Minibinder design against a Bacteroidales DUF86 domain-containing protein

A loop tyrosine, with a phenylalanine next to it, marks one end of the site on this DUF86 domain-containing protein from Bacteroidales. The rest of the site is helical and mixes nonpolar side chains with charged ones. Nothing here comes from an assay: both the structures and the effects on binding are computed.

Target sequence: MSYKHQDRVVQTLQQIEKAILLLEEWNKSVCCADDYLLTPEGTRNLAASCMLVEAIGEAYKKIDAMTDGELLPLYPSIPWKAVKGIRDHIAHGYFEIDADIIYETIKNDLSPLLEATRFFLNKVLK

Starting binder, 70 residues: QNVRELYLEFIRLAKNSNPEAVRAVRFYYSVYQELQRYFRENGDDGLAEMLTEFFKDMLREAIEKVRAQQ

Modelled complex:
Amino acid sequence: MSYKHQDRVVQTLQQIEKAILLLEEWNKSVCCADDYLLTPEGTRNLAASCMLVEAIGEAYKKIDAMTDGELLPLYPSIPWKAVKGIRDHIAHGYFEIDADIIYETIKNDLSPLLEATRFFLNKVLK
Amino acid sequence: QNVRELYLEFIRLAKNSNPEAVRAVRFYYSVYQELQRYFRENGDDGLAEMLTEFFKDMLREAIEKVRAQQ
Repeated sequence: MSYKHQDRVVQTLQQIEKAILLLEEWNKSVCCADDYLLTPEGTRNLAASCMLVEAIGEAYKKIDAMTDGELLPLYPSIPWKAVKGIRDHIAHGYFEIDADIIYETIKNDLSPLLEATRFFLNKVLK
Repeated sequence: QNVRELYLEFIRLAKNSNPEAVRAVRFYYSVYQELQRYFRENGDDGLAEMLTEFFKDMLREAIEKVRAQQ
């Protein structure tokens, strides 16, 4: 059965999928957290990547609200509370970014989140 | 309120009380503007919208924090 907000949930999931793929592409040559800090280009990539990671977290908050908390629990291996609260884990103060947290998020957490996102797309489209 | 209006409000509130925050937010605003240009030029309007909503929320939060610190 369709959700009431099905079109917007699908649209948001598609945006998240595209954002994850872009993060993987932007960071494929980053080998450690310190790489972000060596050059101005690395520092701009860190900021851009952080913005997308945080935007993904906000987007999943919206999906959770639009689905009345019923969609995300269908994929329980993802720590959804942490995903939705990612801003509190990454940024302290005024856009102060922890490069270690961003690096670990991108290298370890994006691939499982992409699988979950694709699972939800298949679930909602049926 | 659009992102530019929120940004300028933050700068006005923080420029004398927290110059470190002004420097950080100015840098991230420049990165935000570059990303928005890139997304819109590539037809990624959905990503541009997602980033806009995120950045507005971040600026609102920053404004509230500056105001609370008086």

The binder lays helices 2 and 3 across the site. Each step edits the parent, meaning the best binder so far, and a variant replaces it only if predicted to bind better.

Step 1. p.Glu34Leu removes a helix 2 salt bridge to target Arg44, and p.Leu51Phe enlarges a helix 3 residue that grazes target Met51. The variant is predicted to bind far worse and is dropped. Leu34 finds no steady partner. Phe51 packs against target Met51 and Leu52, but binder Tyr32, Met50 and Val66 lose packing. The missing charge pair, crowding by the new ring, or both could be responsible.

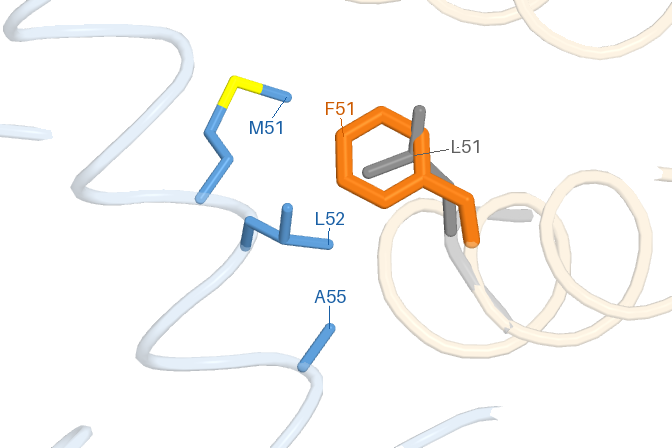
p.Leu51Phe beside target Met51, Leu52 and Ala55, with the old side chain gray, the new one orange and target residues blue. These views use one predicted model apiece and draw its polar contacts as dashes; the text counts only contacts that most of the models share.

Step 2. p.Phe39Tyr alters a helix 2 ring resting on target Leu22 and Trp26, while p.Phe55Ile replaces a helix 3 ring on target Met51 and Phe95. The model reports severely impaired binding, so the parent stays. Tyr39 keeps only target Leu22, and Ile55 hardly reaches target Met51. Both edits reduce nonpolar packing, a plausible cause.

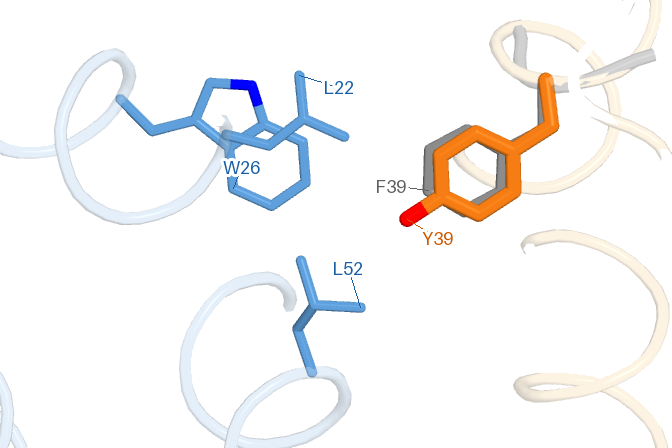
p.Phe39Tyr with target Leu22, Trp26 and Leu52.

Step 3. p.Phe39Ile takes the ring off target Leu22 and Trp26, and p.Gly46Thr adds a side chain where helix 3 skims target Gln15. In the prediction, the pair neither helps nor hurts binding and is not kept. Ile39 holds target Leu22, and Thr46 makes a backbone hydrogen bond to target Gln15. Losing the contact with target Trp26 seems tolerable, which casts suspicion on p.Phe55Ile in step 2.

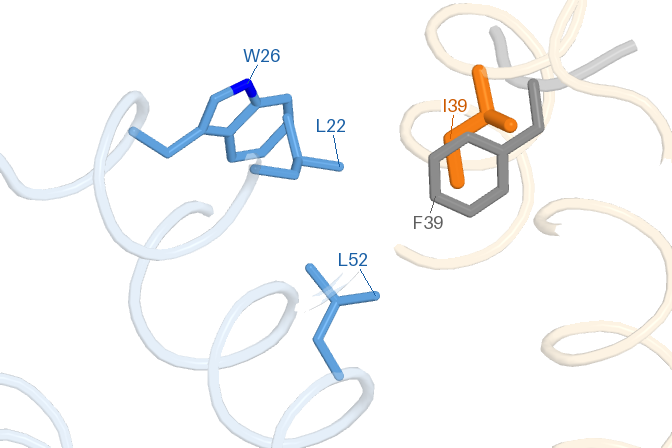
p.Phe39Ile with target Leu22, Trp26 and Leu52.

Step 4. p.Tyr28Met and p.Tyr32Ile replace two helix 2 aromatics. The first lies on target Ala47, Met51, Phe95 and Ile97, the second on target Met51. With both in place, modelled binding is weaker than the parent's, and they are dropped. The new side chains keep the same partners, so their own contacts do not explain the result. Binder Phe55 does slip off target Met51, which may matter.

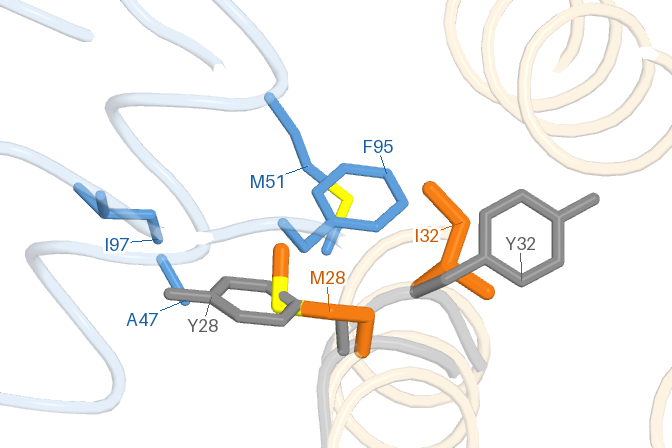
p.Tyr28Met and p.Tyr32Ile with target Ala47, Met51, Phe95 and Ile97.

Step 5. p.Glu34Gln neutralizes the partner of target Arg44, and p.Phe55Met replaces the ring on target Met51 and Phe95. Affinity is estimated to be lower than the parent's, and neither edit is kept. Gln34 only brushes the arginine, while Met55 retains target Met51 but loses Phe95. Glutamine probably cannot stand in for the charge, nor methionine for the broad ring, though the two effects are not separated.

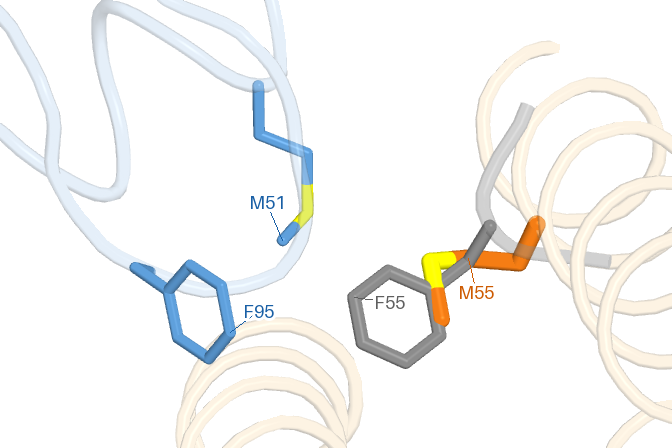
p.Phe55Met with target Met51 and Phe95.

Step 6. p.Glu34Ser shortens the residue paired with target Arg44, and p.Leu51Arg puts a charge where leucine lightly touches target Met51. This variant is predicted to bind far worse and is discarded. Ser34 hydrogen-bonds to the arginine. Arg51 packs on target Met51 and Leu52 and hydrogen-bonds to the backbone of the former. These gains may not repay a lost salt bridge and a charge set among nonpolar side chains.

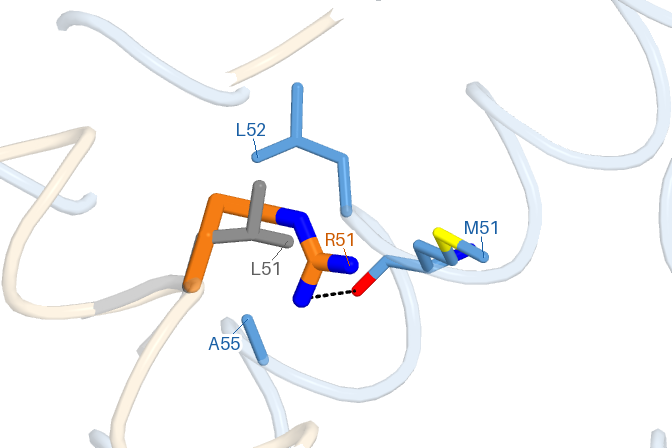
p.Leu51Arg with target Met51, Leu52 and Ala55.

Step 7. p.Ala21Leu enlarges a helix 2 residue against target Tyr94, and p.Leu47Ala trims a helix 3 residue on target Lys18 and Ala19. Model output shows greatly impaired binding, so the parent stands. Leu21 meets target Phe95 instead, binder Phe10 leaves the tyrosine, and Ala47 of the binder just skims target Gln15. Packing is disturbed at both ends of the site, apparently outweighing a new salt bridge from binder Glu49 to target Arg8.

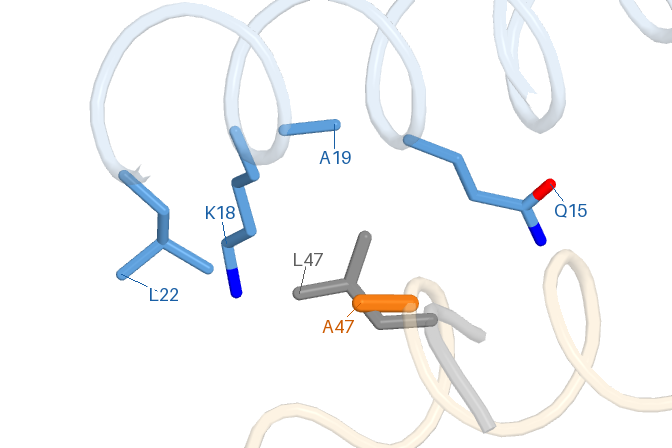
p.Leu47Ala with target Gln15, Lys18, Ala19 and Leu22.

Step 8. p.Met50Gln makes a helix 3 contact with target Ala55 polar, and p.Phe55Ile again removes the ring from target Met51 and Phe95. The pair is computed to hurt binding and is dropped. Both new residues make only glancing contacts, and binder Phe54 loses target Met51. Every replacement of binder Phe55 has accompanied a predicted loss, suggesting that its ring matters.

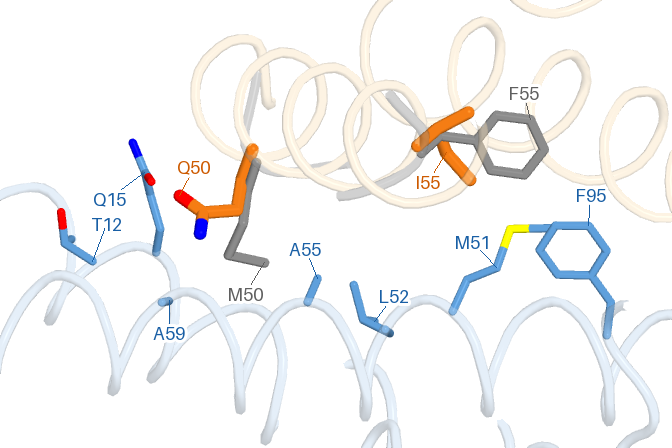
p.Met50Gln and p.Phe55Ile with target residues including Gln15, Met51, Ala55 and Phe95.

Step 9. p.Phe10Leu shrinks a helix 1 residue on target Tyr94, and p.Asp44Glu lengthens a loop residue paired with target Lys18. With these in place, predicted binding is about the same as the parent's, and they are not retained. Leu10 shifts to target Phe95, and Glu44 preserves the salt bridge. Each position keeps its chemistry, which probably explains the tolerance.

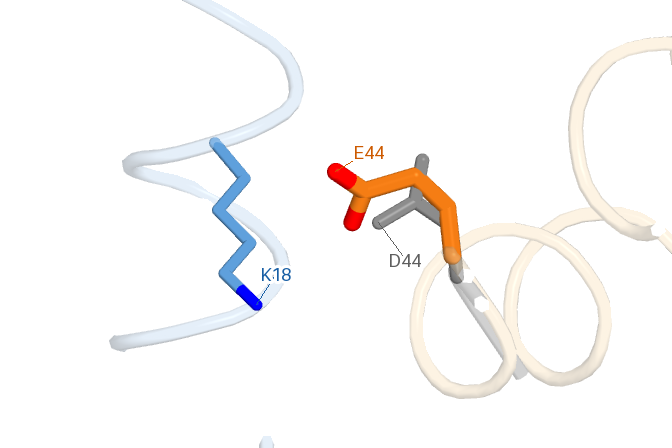
p.Asp44Glu with target Lys18.

Step 10. p.Ala24Ile enlarges a helix 2 residue that grazes target Tyr94, while p.Glu61Tyr removes a helix 3 salt bridge to target Arg87. Estimated affinity is close to that of the parent, which stays. Ile24 brushes the target loop, and Tyr61 scarcely touches target Gly93. Little is visibly gained to offset the lost bridge, so that charge pair may be dispensable.

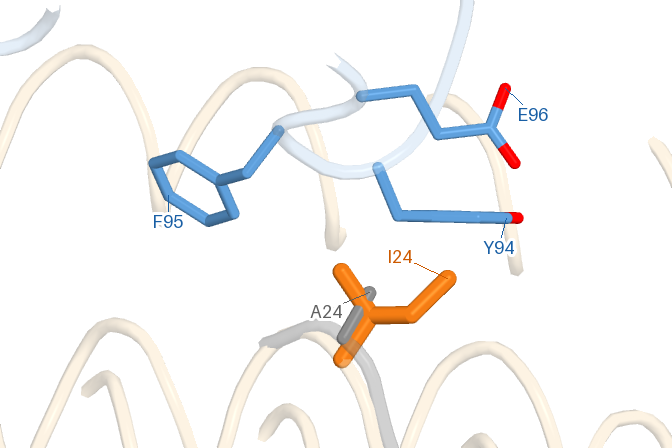
p.Ala24Ile with target Tyr94, Phe95 and Glu96.

Step 11. p.Ala21Asn places an amide against target Tyr94, and p.Phe39Met replaces the ring on target Leu22 and Trp26. The variant is predicted to bind about as well and is set aside. Asn21 still packs on the tyrosine, whereas Met39 only grazes target Leu22 and Leu52. As in step 3, binder position 39 seems not to need an aromatic.

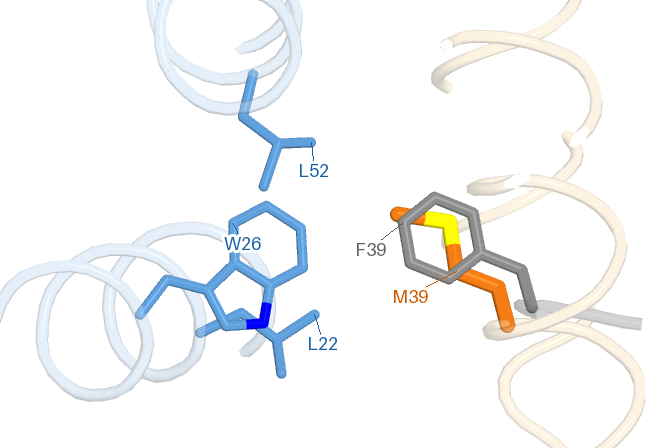
p.Phe39Met with target Leu22, Trp26 and Leu52.

Step 12. p.Lys65Glu and p.Val66Leu change two helix 3 residues that pack on target Tyr94, with the valine also making a backbone hydrogen bond to it. The model finds binding essentially unaltered, and the parent is kept. Glu65 largely lets go of the tyrosine, and Leu66 packs without the hydrogen bond. These contacts near the binder's C-terminus probably contribute little.

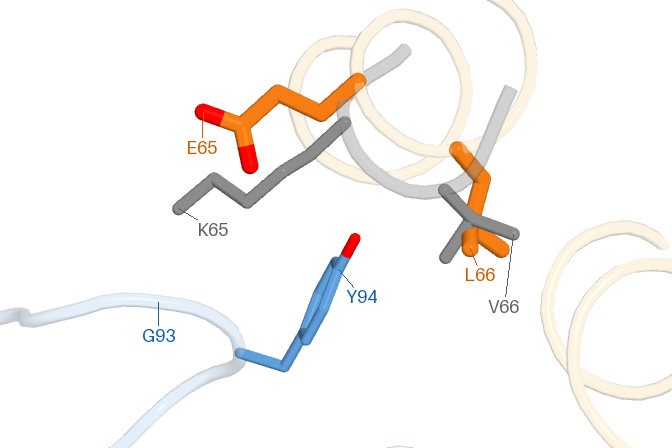
p.Lys65Glu and p.Val66Leu with target Gly93 and Tyr94.

Step 13. p.Val31Tyr enlarges a helix 2 residue nestled on target Ala47, Ala48 and Met51. p.Asp57Trp replaces a helix 3 acid close to the like charge of target Glu58. Together they are predicted to hurt binding badly and are dropped. Tyr31 lies on target Arg44 and Ala47, losing Ala48 and Met51. Trp57 packs on target Glu58 and Arg87, while binder Phe54 and Glu61 lose that arginine. Either large ring may be displacing a close fit.

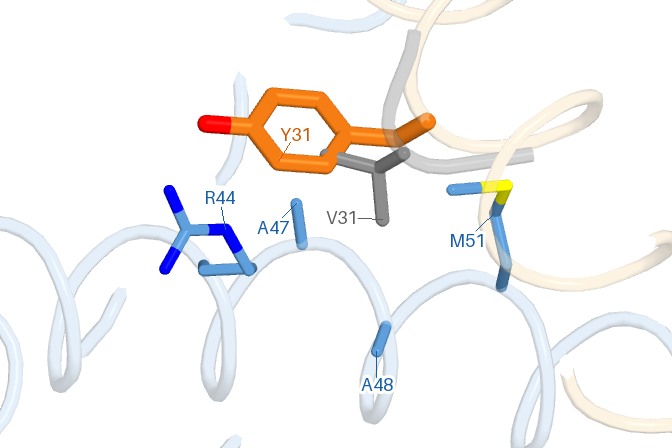
p.Val31Tyr with target Arg44, Ala47, Ala48 and Met51.

Step 14. p.Ala21Leu, against target Tyr94, is now combined with p.Glu34Gln, at the bridge to target Arg44. With this pair, modelled binding is weaker than the parent's, so neither is retained. Both new residues barely reach their partners, and binder Phe10, Ala62 and Lys65 come off the tyrosine. Leucine may fit poorly where alanine and asparagine are accepted, but the lost charge could also explain the drop.

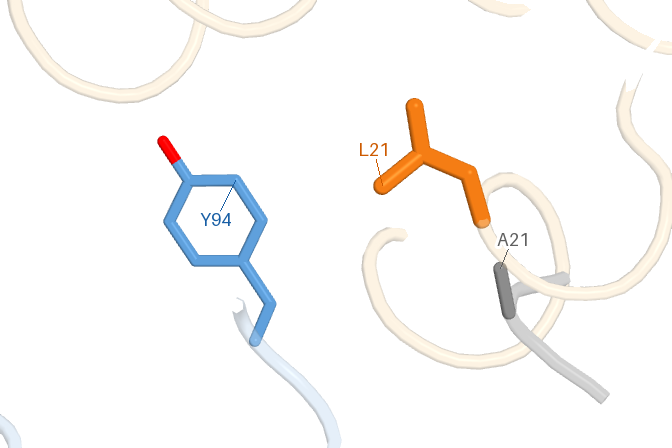
p.Ala21Leu with target Tyr94.

Step 15. p.Leu35Tyr enlarges a helix 2 residue on target Trp26 and Ala48, and p.Val66Trp enlarges one on target Tyr94. Affinity is estimated to be near the parent's, and the edits are not kept. Both rings preserve the old contacts, including the backbone hydrogen bond at binder position 66. There appears to be room here, but little reward for filling it.

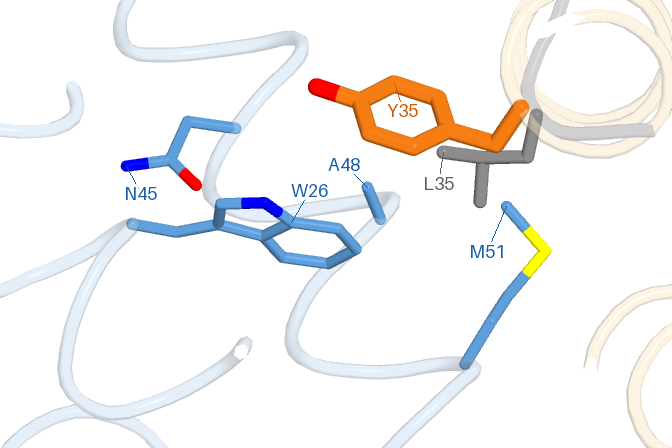
p.Leu35Tyr with target Trp26, Asn45, Ala48 and Met51.

Step 16. p.Tyr28Glu puts an acid in place of the ring on target Ala47, Met51, Phe95 and Ile97. p.Glu61Asp shortens the partner of target Arg87. The variant is predicted to bind better and becomes the parent. Glu28 only grazes target Met51 and Tyr94, while Asp61 keeps the bridge. Binder Leu35 gains target Met51 and binder Asp57 pairs with target Lys62, although binder Phe10, Val25 and Phe27 lose some packing. The helices may have settled more favorably, but neither edit can be credited alone.

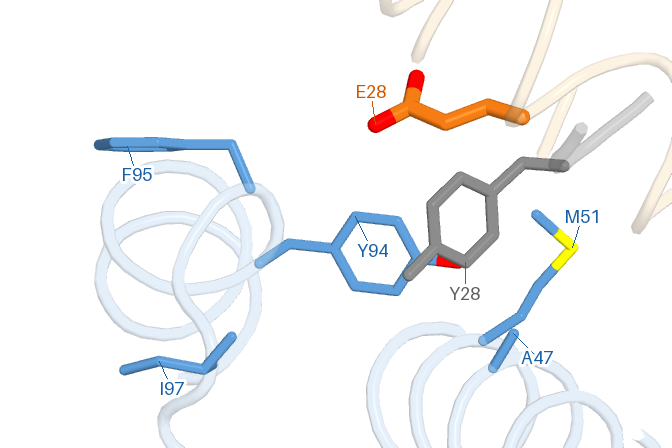
p.Tyr28Glu with target Ala47, Met51, Tyr94, Phe95 and Ile97.

Step 17. p.Asp44Glu lengthens the acid paired with target Lys18, and p.Ala62Tyr enlarges a helix 3 residue with no steady target contact in this parent. Model output shows improved binding, and both edits carry forward. Glu44 keeps its bridge. Tyr62 packs on target Tyr94, joined by binder Phe10, Ala24 and Val25. Enclosing that ring is the likelier cause, since p.Asp44Glu brought no evident gain in step 9, though with a different parent and companion edit.

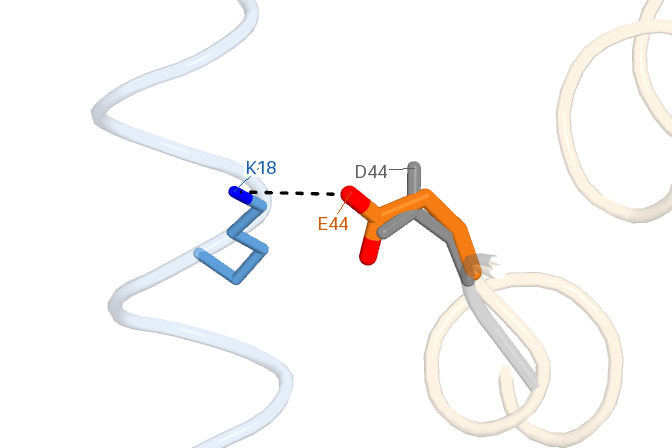
p.Asp44Glu with target Lys18.

Step 18. p.Ala24Phe enlarges a residue now on target Tyr94, and p.Phe54His changes a helix 3 ring lying on target Glu54, Ala55 and Glu58. The pair is computed to neither help nor hurt binding, so the parent stays. Phe24 covers target Phe95, Glu96 and Ile97, and its binder neighbors switch from target Tyr94 to Phe95. His54 hydrogen-bonds to target Glu54 and reaches target Met51 and Arg87. The changes look like an even exchange of contacts.

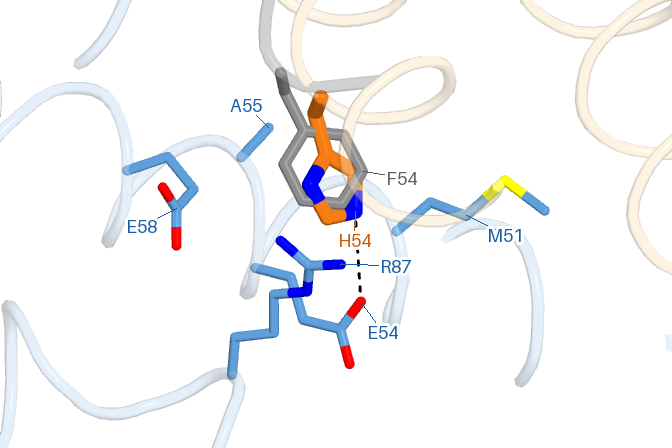
p.Phe54His with target Met51, Glu54, Ala55, Glu58 and Arg87.

The best design overall is the step 17 variant, carrying p.Tyr28Glu, p.Asp44Glu, p.Glu61Asp and p.Ala62Tyr. It is predicted to bind better than the starting design, and its interface is modelled with confidence.

Final binder: QNVRELYLEFIRLAKNSNPEAVRAVRFEYSVYQELQRYFRENGEDGLAEMLTEFFKDMLRDYIEKVRAQQ

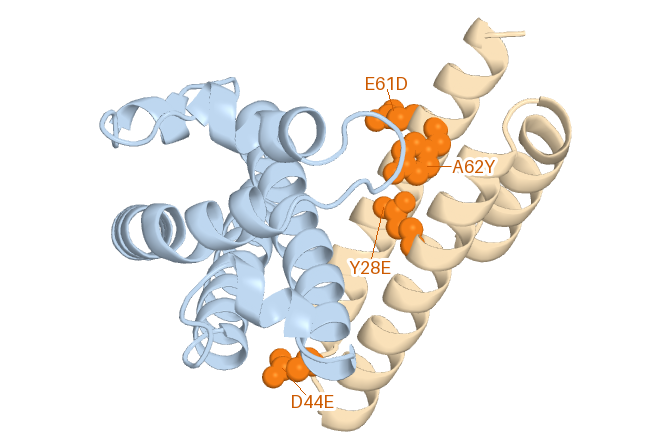
The whole final complex, with the target pale blue, the binder pale orange and side chains that differ from the start as orange spheres.

The predictions favor a nonpolar center over target Met51, formed by binder Val31, Tyr32, Leu35, Leu51 and Phe55, with binder Leu47 on target Lys18 and Ala19. They also favor surrounding target Tyr94 with small helix 2 side chains and an aromatic at binder position 62. Among the charges, an acid at binder position 34 facing target Arg44 has the most consistent support. Acids at binder positions 44 and 61 suit target Lys18 and Arg87, although the latter pair appears optional. Binder position 28 need not be aromatic, and positions 24, 39 and 66 accept varied side chains.

Since every edit came in a pair, the cautions are inferences. The predictions argue against neutralizing binder Glu34 or removing the ring of binder Phe55. They also disfavor leucine at binder position 21, bulk or charge at 51, and, on thinner evidence, large rings at 31 and 57 or trimming at 47. Extra contacts around an edited residue are not enough when the surrounding fit is lost.